# Sequence changes in a nanobody against a Petrotoga HamA C-terminal domain-containing protein

## Starting design and its binding mode

The target was an anti-bacteriophage protein A/HamA C-terminal domain-containing protein from Petrotoga; the sequence used may represent one domain of it. The binder was a nanobody of 117 residues. All structures and binding effects described here were computed, and none of these binders was made or tested. Residues are numbered sequentially along each chain as shown, not by an antibody numbering scheme.

Target sequence: MSDKKKELKSLKHFILHYHKIFHEYLFPKNYQLECSESPDFIIKFDNQKIGIEITETIHESRKASEKLEYKIYKSIKKYLEEEDIKIDIWLFFSDSLASDISKRNQKNSKNKIKDGQFIKDFTEEYIKYIITRRNKEYSSFEEFCESNKNSLICKYLVGEPIEELYSEELKIREGGGNYVSINYYKEKLPEIINKKINKLSHYRKKVDKIYLLIITSIEPSKDLYFLADDIKDVREILNSYTKGENNFDKIFLYNENYYEPQIIKSD

Starting binder sequence: QVQLQESGGGLVEAGGSLRLSCLGSGLISDFEIVGWFRQAPGKEREFVASITSRGGGTNYADSVKGRFTISRDNAKNTVYLQMSSLKPEDTAVYYCAGLEKYKPPVWGQGTQVTVSS

This is the structural model for those sequences.
């Protein structure tokens, strides 16, 4: 799905749920929606033009990490199936993989991950670990990693990968990985928003008002430990951008997983 | 050796809610990851949700996204699983697991969740 098509789906979804949550229409129902580049969309009604700029805070590194983890899973599964190796194993990634993928596009990063070679090397190391356990060269992952500290599997896996060395059927158990911490939001959100604010004069040449829609997977529930503290921190960051004369006319936060719009700035 | 104890299971009607708790005998934050897993009769134990000890990162199985939320309270040394919009398919024994580098998971004894239609 193209980025513009995905953004359009997200915008329509947000507009629908805005009405469901607030019992108000954000736009009159006869509005026209047009794709644009800067701002991302233009809403027209009653001789007014309202620009909508969309930003996502999480998805690029998380999507890349999910894809890489899945490709590793398929690579290991294919090898074990082709060799008829019946073993019960875990493939449980630490958050260091997602973190390192997040850093690979930064200048001067020494930890750039090249997916194809990484998948090959990781798979070979994982299979080697299985073989050395069956050959009784090592008795545990801890012992293996003491002798192989620079190994990719020792860096990026959590727990003991082998549940049972010999099983009736191949079992590959998944979980973990792909985490995004609140510190990522604290570091990246100001950078992203500042870039959008710096373009306000350009947007205003095209539209009468300009809204910012921030799409996130941060859970907005007030009763959840993660969301309660993290939402407060995110709101504090966002509140620094609701003050001052050069600002968006409205700012929204929208969690697509829970269909829950929030108004951060209404004027 | 940190031990984990689950609580909060029970019988609930479909559409209802439960909150599971996972309490550690030692610091639960010493685990790199704390996760919830479940096992229905005749099925394999499957991943439900996990939370990191650093930065509060979370992950969820697709089958529970939008309905379940994992969280932690370090002051109470507890990890929670808030379950809502429960379905009969969620009926299982729910296990808390603590994961450290290089070592087998530390499992709790499990708590039964039963969702009636």
């Amino acid at each position: 799905m193209s980025d513009k098509k995905k953004e359009l789906k997200s915008l329509k979804h947000f507009i629908l749920h805005y009405h469901k949550i607030f019992h108000e229409y954000l736009f009159p129902k006869n509005y026209q929606l047009e794709c644009s580049e800067s701002p991302d969309f233009i809403i027209k009604f009653d001789n007014q033009k309202i620009g909508i700029e969309i930003t996502e805070t999480i998805h690029e590194s998380r999507k890349a990490s999910e894809k890489l983890e899945y490709k590793i899973y398929k690579s290991i599964k294919k090898y074990l199936e082709e060799e008829d190796i019946k073993i019960d194993i875990w493939l449980f990634f630490s958050d260091s993989l997602a973190s390192d993928i997040s850093k690979r596009n930064q200048k001067n990063s020494k930890n750039k991950i090249k997916d194809g070679q990484f998948i090959k090397d990781f798979t070979e190391e994982y299979i080697k670990y299985i073989i050395t356990r069956r050959n009784k060269e090592y008795s545990s992952f801890e012992e293996f990693c003491e002798s192989n500290k620079n190994s990719l599997i020792c860096k990026y896996l959590v727990g003991e990968p082998i549940e049972e060395l010999y099983s009736e059927e191949l079992k590959i158990r998944e979980g973990g990985g792909n985490y995004v911490s609140i510190n990522y939001y604290k570091e990246k959100l100001p950078e992203i928003i500042n870039k959008k604010i710096n373009k306000l004069s350009h947007y205003r040449k095209k539209v009468d008002k300009i809204y910012l829609l921030i799409i996130t997977s941060i859970e907005p529930s007030k009763d959840l430990y993660f969301l309660a503290d993290d939402i407060k921190d995110v709101r504090e960051i966002l509140n620094s951008y609701t003050k001052g004369e050069n600002n968006f006319d409205k700012i929204f936060l929208y969690n697509e997983n829970y269909y829950e719009p929030q108004i951060i700035k209404s004027d | 050796q940190v031990q984990l104890q689950e609580s909060g299971g029970g019988l609930v009607e479909a559409g209802g809610s439960l909150r599971l708790s996972c309490l550690g005998s030692g610091l639960i934050s010493d685990f790199e990851i704390v996760g919830w897993f479940r096992q229905a009769p005749g099925k394999e134990r499957e991943f439900v949700a996990s939370i990191t000890s650093r930065g509060g990162g979370t992950n969820y199985a697709d089958s529970v996204k939008g309905r379940f939320t994992i969280s932690r309270d370090n002051a109470k040394n507890t990890v929670y699983l808030q379950m809502s919009s429960l379905k009969p398919e969620d009926t299982a024994v729910y296990y808390c697991a603590g994961l450290e580098k290089y070592k087998p998971p530390v499992w709790g004894q499990g708590t039964q969740v039963t969702v009636s239609s």

The starting nanobody was modelled against a surface that mixed exposed hydrophobic residues with many acidic ones. Binder I33 (CDR1) and L99 (CDR3) packed against target F92 and V158, while framework residues F37 and W107 lay against target W90. In CDR3, the side chain of K101 hydrogen-bonded to the target backbone at C154, K155 and L157, Y102 packed among F141, E142, C145 and C154, and K103 packed on E142. CDR2 ran past target D95, G176, G177, Y179 and I182. Two binder acids, E32 and E44, sat near target acids D95 and E169 respectively.

Each round below was built on the running best, meaning the best-predicted design up to that point.

## G55Y, L99F and E100A

This round made three changes to the starting design. In CDR2, G55 had paired with target I182, backbone to backbone. In CDR3, L99 had packed on F92 and V158, and E100 had made a backbone-to-backbone hydrogen bond with G159.

All told, the G55Y, L99F and E100A variant was predicted to bind the target more strongly, and it became the running best. The binder settled into a shifted pose. Y55 packed on target D95 and bonded to it through its own backbone, F99 packed on W90 and F92, and A100 kept the pairing with G159. K103 gained a salt bridge with E142, although K101 lost its bonds to K155 and L157 and N59 its bond to G176. A plausible reason is the added aromatic surface, but the three changes came together and the gain cannot be assigned to any one of them.

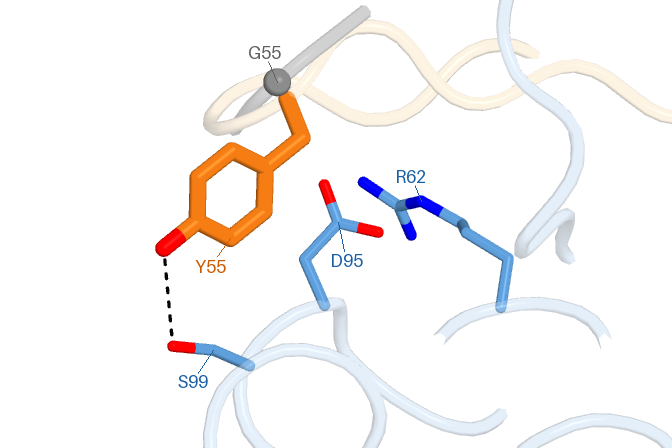
G55Y near target residues R62, D95 and S99 (blue), with the old side chain in gray, the new one in orange, and the old binder laid onto the new pose. The close-ups each come from a single predicted structure, whose polar contacts are dashed; a bond that most other predictions lack is treated as absent in the text.

## G57F

The next change was at position 57 in CDR2, where G57 lay near target G177, N178, Y179 and S181 but made little contact with them.

Following G57F, the binder was predicted to bind the target more tightly, and the change was carried forward. F57 packed on R62, D95 and A98 in another shifted pose. Around it, F47 reached F92, the backbone of R54 bonded to D95, and the N59 side chain bonded to R62. The likely reason is size: phenylalanine offered a broad hydrophobic surface where glycine had no side chain at all.

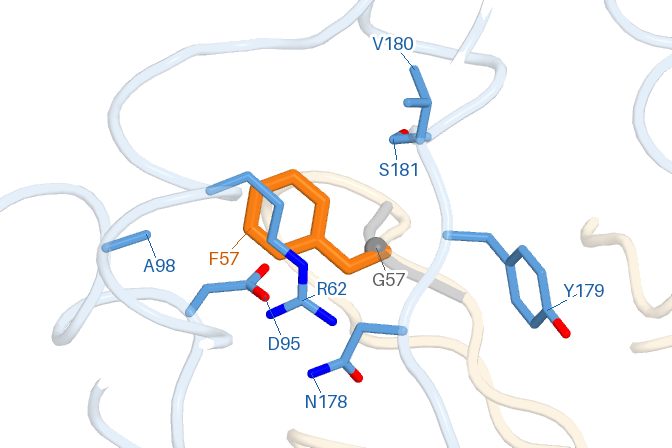
G57F shown with target residues R62, D95, A98, N178, Y179, V180 and S181.

## R54Q, F57V and N59M

Three CDR2 changes were made together. In the running best, R54 packed on D95 and bonded to it through its backbone, F57 packed on R62, D95 and A98, and N59 bonded to R62 and packed on G175.

For R54Q, F57V and N59M together, the prediction was weakened affinity for the target, and the running best stood. Q54 and V57 were left with only slight contact with D95, and M59 with little more than proximity to G177 and N178. Valine's smaller side chain probably filled less of the space that phenylalanine had occupied, but the shares of the three changes cannot be separated.

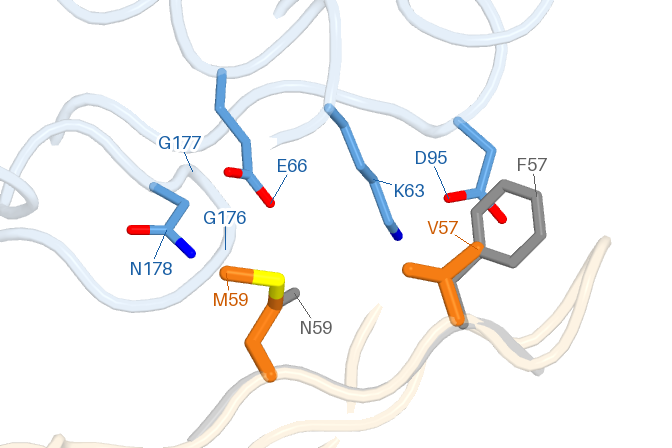
N59M and F57V near target residues K63, E66, D95, G176, G177 and N178, with the old binder laid onto the new pose.

## Y55P

This round changed position 55 alone. Y55 packed on target D95 and held it with a backbone hydrogen bond.

Swapping in Y55P was predicted to leave the nanobody a far weaker binder of the target, so Y55 was kept. P55 sat near D95, Y184 and E187 without settling firmly against any of them. The neighboring R54 also lost both its packing and its backbone bond to D95, and F47 came away from F92. Proline is smaller than tyrosine and has no aromatic ring, which probably accounts for part of the loss.

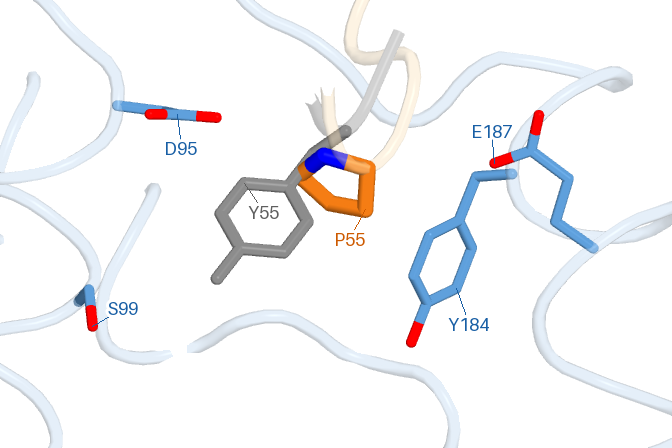
Y55P shown with target residues D95, S99, Y184 and E187.

## I33A, Y55R and K101E

The three changes here spanned all three CDRs. I33 packed on F92 and V158, Y55 packed on D95 and bonded to it through its backbone, and K101 lay close to C154 and G159 with little firm contact.

Introducing I33A, Y55R and K101E into the binder was predicted to decrease its affinity for the target by a large margin, and none was kept. A33 still touched F92 but no longer V158. R55 packed on D95 without the backbone bond, and E101 had no lasting contact with the target. The pose shifted, with A100 losing its pairing with G159 and N59 its bond to R62. Alanine's smaller hydrophobic surface is one likely contributor, though the combination hides how much each change cost.

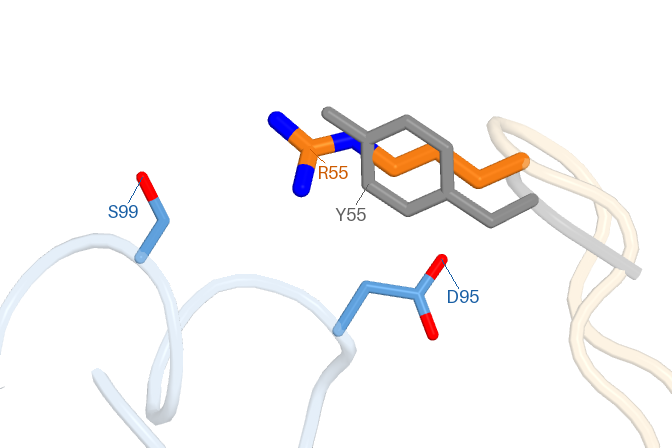
Y55R near target residues D95 and S99.

## I33Y, Y55H and K103H

Positions 33 and 55 were changed again, this time with position 103. I33 packed on F92 and V158, Y55 held D95 as before, and K103 combined a salt bridge to E142 with backbone pairing to E160.

Here I33Y, Y55H and K103H together were predicted to lower binding sharply, and the running best was unchanged. Y33 bonded through its side chain to the backbone of F93 and packed on V158 and G176, but left F92. H55 kept its packing on D95 and traded the backbone bond for one from its side chain. H103 still packed on E142 and paired with E160, but the salt bridge was gone. The pose shifted, and R54 lost its hold on D95. Weaker charge pairing with E142 may have contributed, since histidine is less reliably charged than lysine; the round does not isolate it.

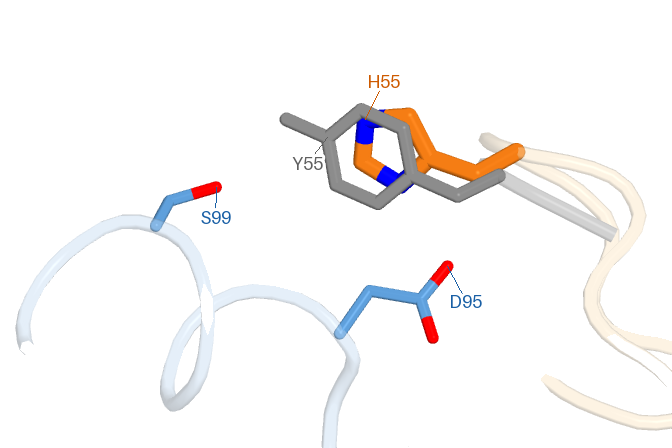
Y55H, as modelled alongside I33Y and K103H, near target residues D95 and S99.

## Y55H

Histidine was then placed at position 55 by itself, replacing the tyrosine that packed on and bonded to D95.

All told, the Y55H variant was predicted to bind the target about as well as before, and Y55 stayed in the running best. H55 kept both the packing and the backbone bond to D95, and its side chain added a hydrogen bond to the same residue. Histidine, like tyrosine, is aromatic and polar, which probably explains the tolerance. The result also suggests that the large loss in the previous round came mainly from I33Y, K103H or the combination, not from Y55H alone.

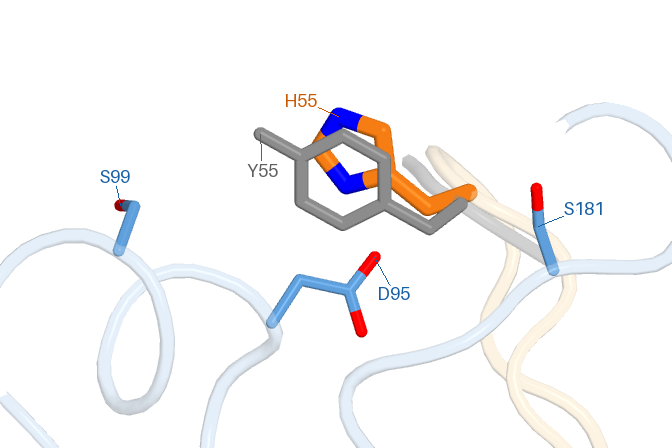
Y55H, as a lone change, near target residues D95, S99 and S181.

## T58D

The change in this round was at position 58 in CDR2, where T58 paired with target Y179, backbone to backbone.

Following T58D, the binder was predicted to bind the target more tightly, and D58 was carried forward. The new side chain hydrogen-bonded to target N183, while the pairing with Y179 was no longer present. The likely reason is polarity: aspartate's acidic group is well suited to bonding with asparagine's amide.

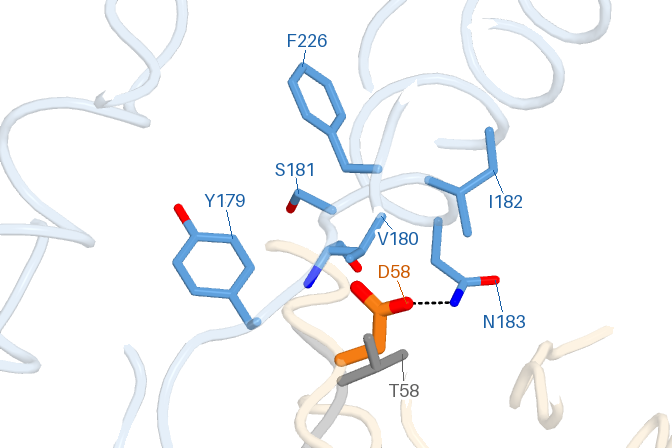
T58D shown with target residues Y179, V180, S181, I182, N183 and F226.

## F57M

Position 57 was revisited with another hydrophobic residue. F57 packed on I58, R62, D95 and A98.

For F57M, the prediction was weakened affinity for the target, and F57 was retained. M57 still packed on I58, R62 and A98 but not on D95, and F37 lost its contact with F92. Methionine is hydrophobic but lacks an aromatic ring, so it probably covered this patch less well.

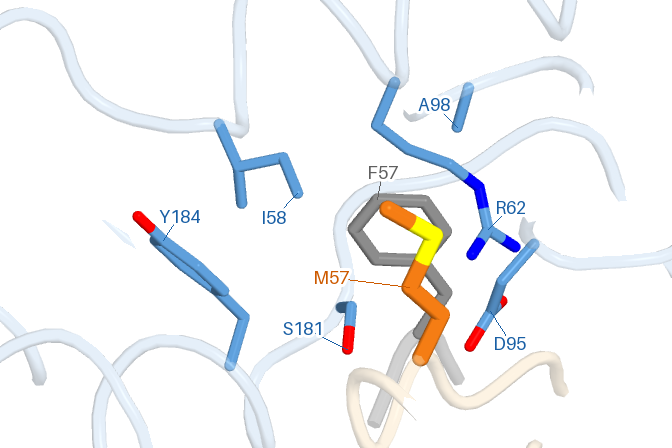
F57M near target residues I58, R62, D95, A98, S181 and Y184.

## N59T

Next, N59, whose side chain hydrogen-bonded to target R62, was replaced by threonine.

Swapping in N59T was predicted to leave an equally good binder of the target, and the running best kept N59. T59 made only light contact with R62, E66, G175 and N178. Elsewhere, binder Y60 packed on V180 and binder D62 bonded to N178, and these gains may have offset the lost bond.

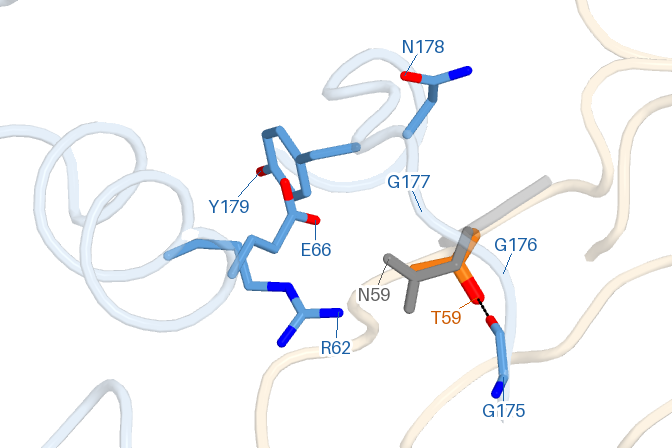
N59T shown with target residues R62, E66, G175, G176, G177, N178 and Y179.

## D58Y

Position 58 was then changed from aspartate, which bonded to N183, to tyrosine.

Introducing D58Y into the binder was predicted to decrease its affinity for the target, and D58 was retained. Y58 packed on Y179, but the bond to N183 was lost, as was a second one to N183 from the backbone of I70. Aromatic packing apparently did not make up for the missing acidic group.

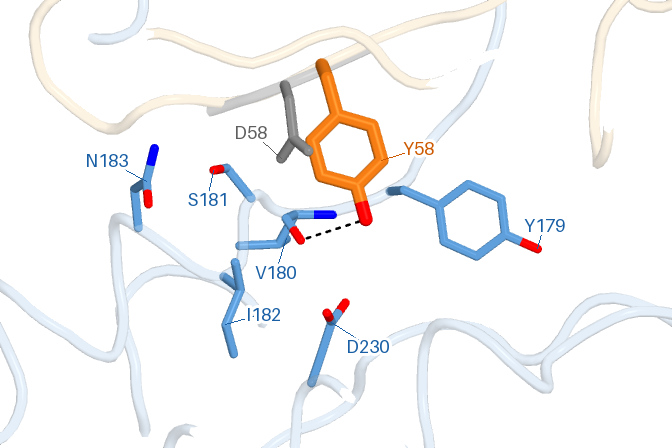
D58Y near target residues Y179, V180, S181, I182, N183 and D230.

## E32Y

This round returned to CDR1, where E32 packed on target V158.

Here E32Y was predicted to lower binding sharply, and E32 stayed. Y32 packed on V158 as well, in a shifted pose. E44 moved away from target E169, which should if anything have eased a repulsion between like charges. The contacts therefore do not explain the size of the loss.

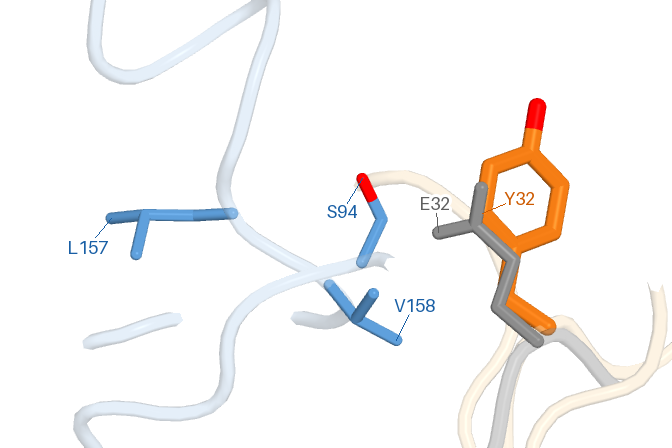
E32Y near target residues S94, L157 and V158.

## F99L

Position 99 was returned to its original leucine. F99 packed on target W90 and F92.

All told, the F99L variant was predicted to bind the target about equally well, and F99 remained. L99 packed on the same two residues. K101 regained a bond to the backbone of K155, while F37 lost F92 and F47 lost G176. Both side chains are sizable and hydrophobic, which probably makes them interchangeable here. It also hints that L99F was not the main source of the gain in the first round, although the surrounding sequence had since changed.

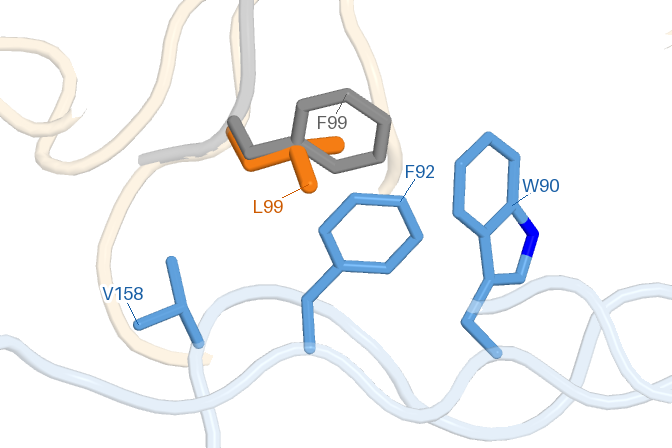
F99L shown with target residues W90, F92 and V158.

## Y55K

Lysine was tried at position 55, where Y55 packed on I58, D95 and S99, bonded to D95 through its backbone and to S99 through its side chain.

Following Y55K, the binder was predicted to bind the target less tightly, and Y55 was kept. K55 preserved both hydrogen bonds and the packing on D95, but not the packing on I58 and S99. F37 also lost F92. Lysine has no aromatic ring, and its positive charge beside D95 apparently did not compensate.

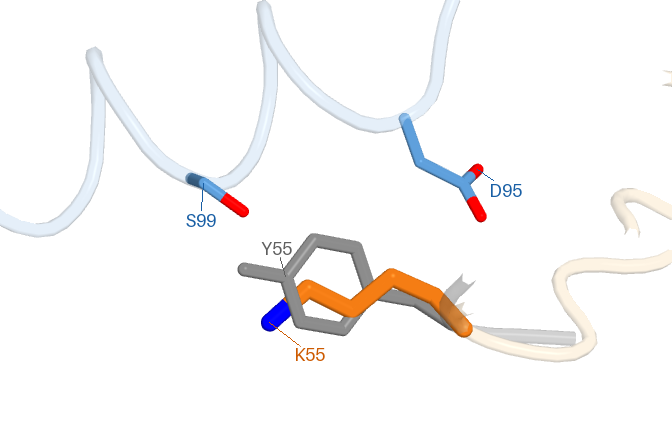
Y55K near target residues D95 and S99, with the old binder laid onto the new pose.

## The best design

The overall best was the design reached with T58D. It carried G55Y, G57F, T58D, L99F and E100A, and was predicted to bind far more strongly than the starting nanobody.

Final binder sequence: QVQLQESGGGLVEAGGSLRLSCLGSGLISDFEIVGWFRQAPGKEREFVASITSRYGFDNYADSVKGRFTISRDNAKNTVYLQMSSLKPEDTAVYYCAGFAKYKPPVWGQGTQVTVSS

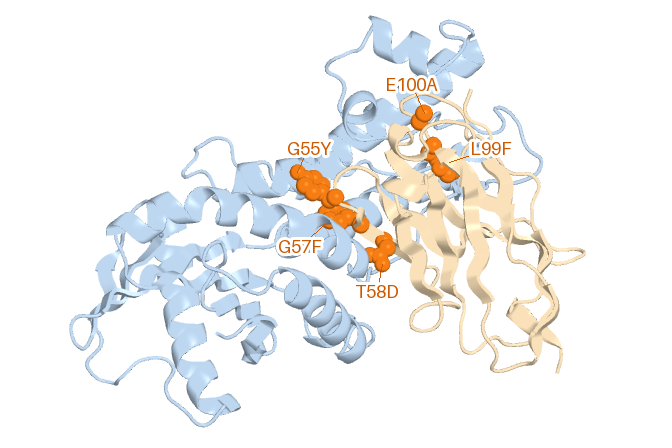
The whole final complex, with the target in pale blue, the binder in pale orange, and the side chains that differ from the start as orange spheres.

## What this target wants from a binder

The predictions favored a CDR2 that presses aromatic side chains against the target around D95 and R62. Position 55 suited an aromatic residue with polar character: tyrosine and histidine were about equal, whereas lysine was worse and proline far worse. Arginine there was tried only in a combination that failed. Position 57 favored phenylalanine over glycine and methionine; valine also fared poorly, but alongside other changes. At position 58, aspartate, positioned to bond with N183, was favored over threonine and tyrosine. Position 59 was more forgiving, accepting asparagine or threonine.

Outside CDR2, position 99 needed a sizable hydrophobic residue against W90 and F92, and leucine served as well as phenylalanine. Isoleucine at position 33 is best kept against F92 and V158, since both rounds that replaced it were predicted to be far worse, though neither isolated it. The same caution covers the lysines at 101 and 103, which lie in a region with acidic target residues such as E142. E32 is also best kept, for reasons the contacts do not reveal. The contribution of E100A remains unknown.

The main things to avoid, on these predictions, are proline at 55, the loss of the aromatic ring at 57, and the assumption that a positive charge near D95 can replace a well-packed ring.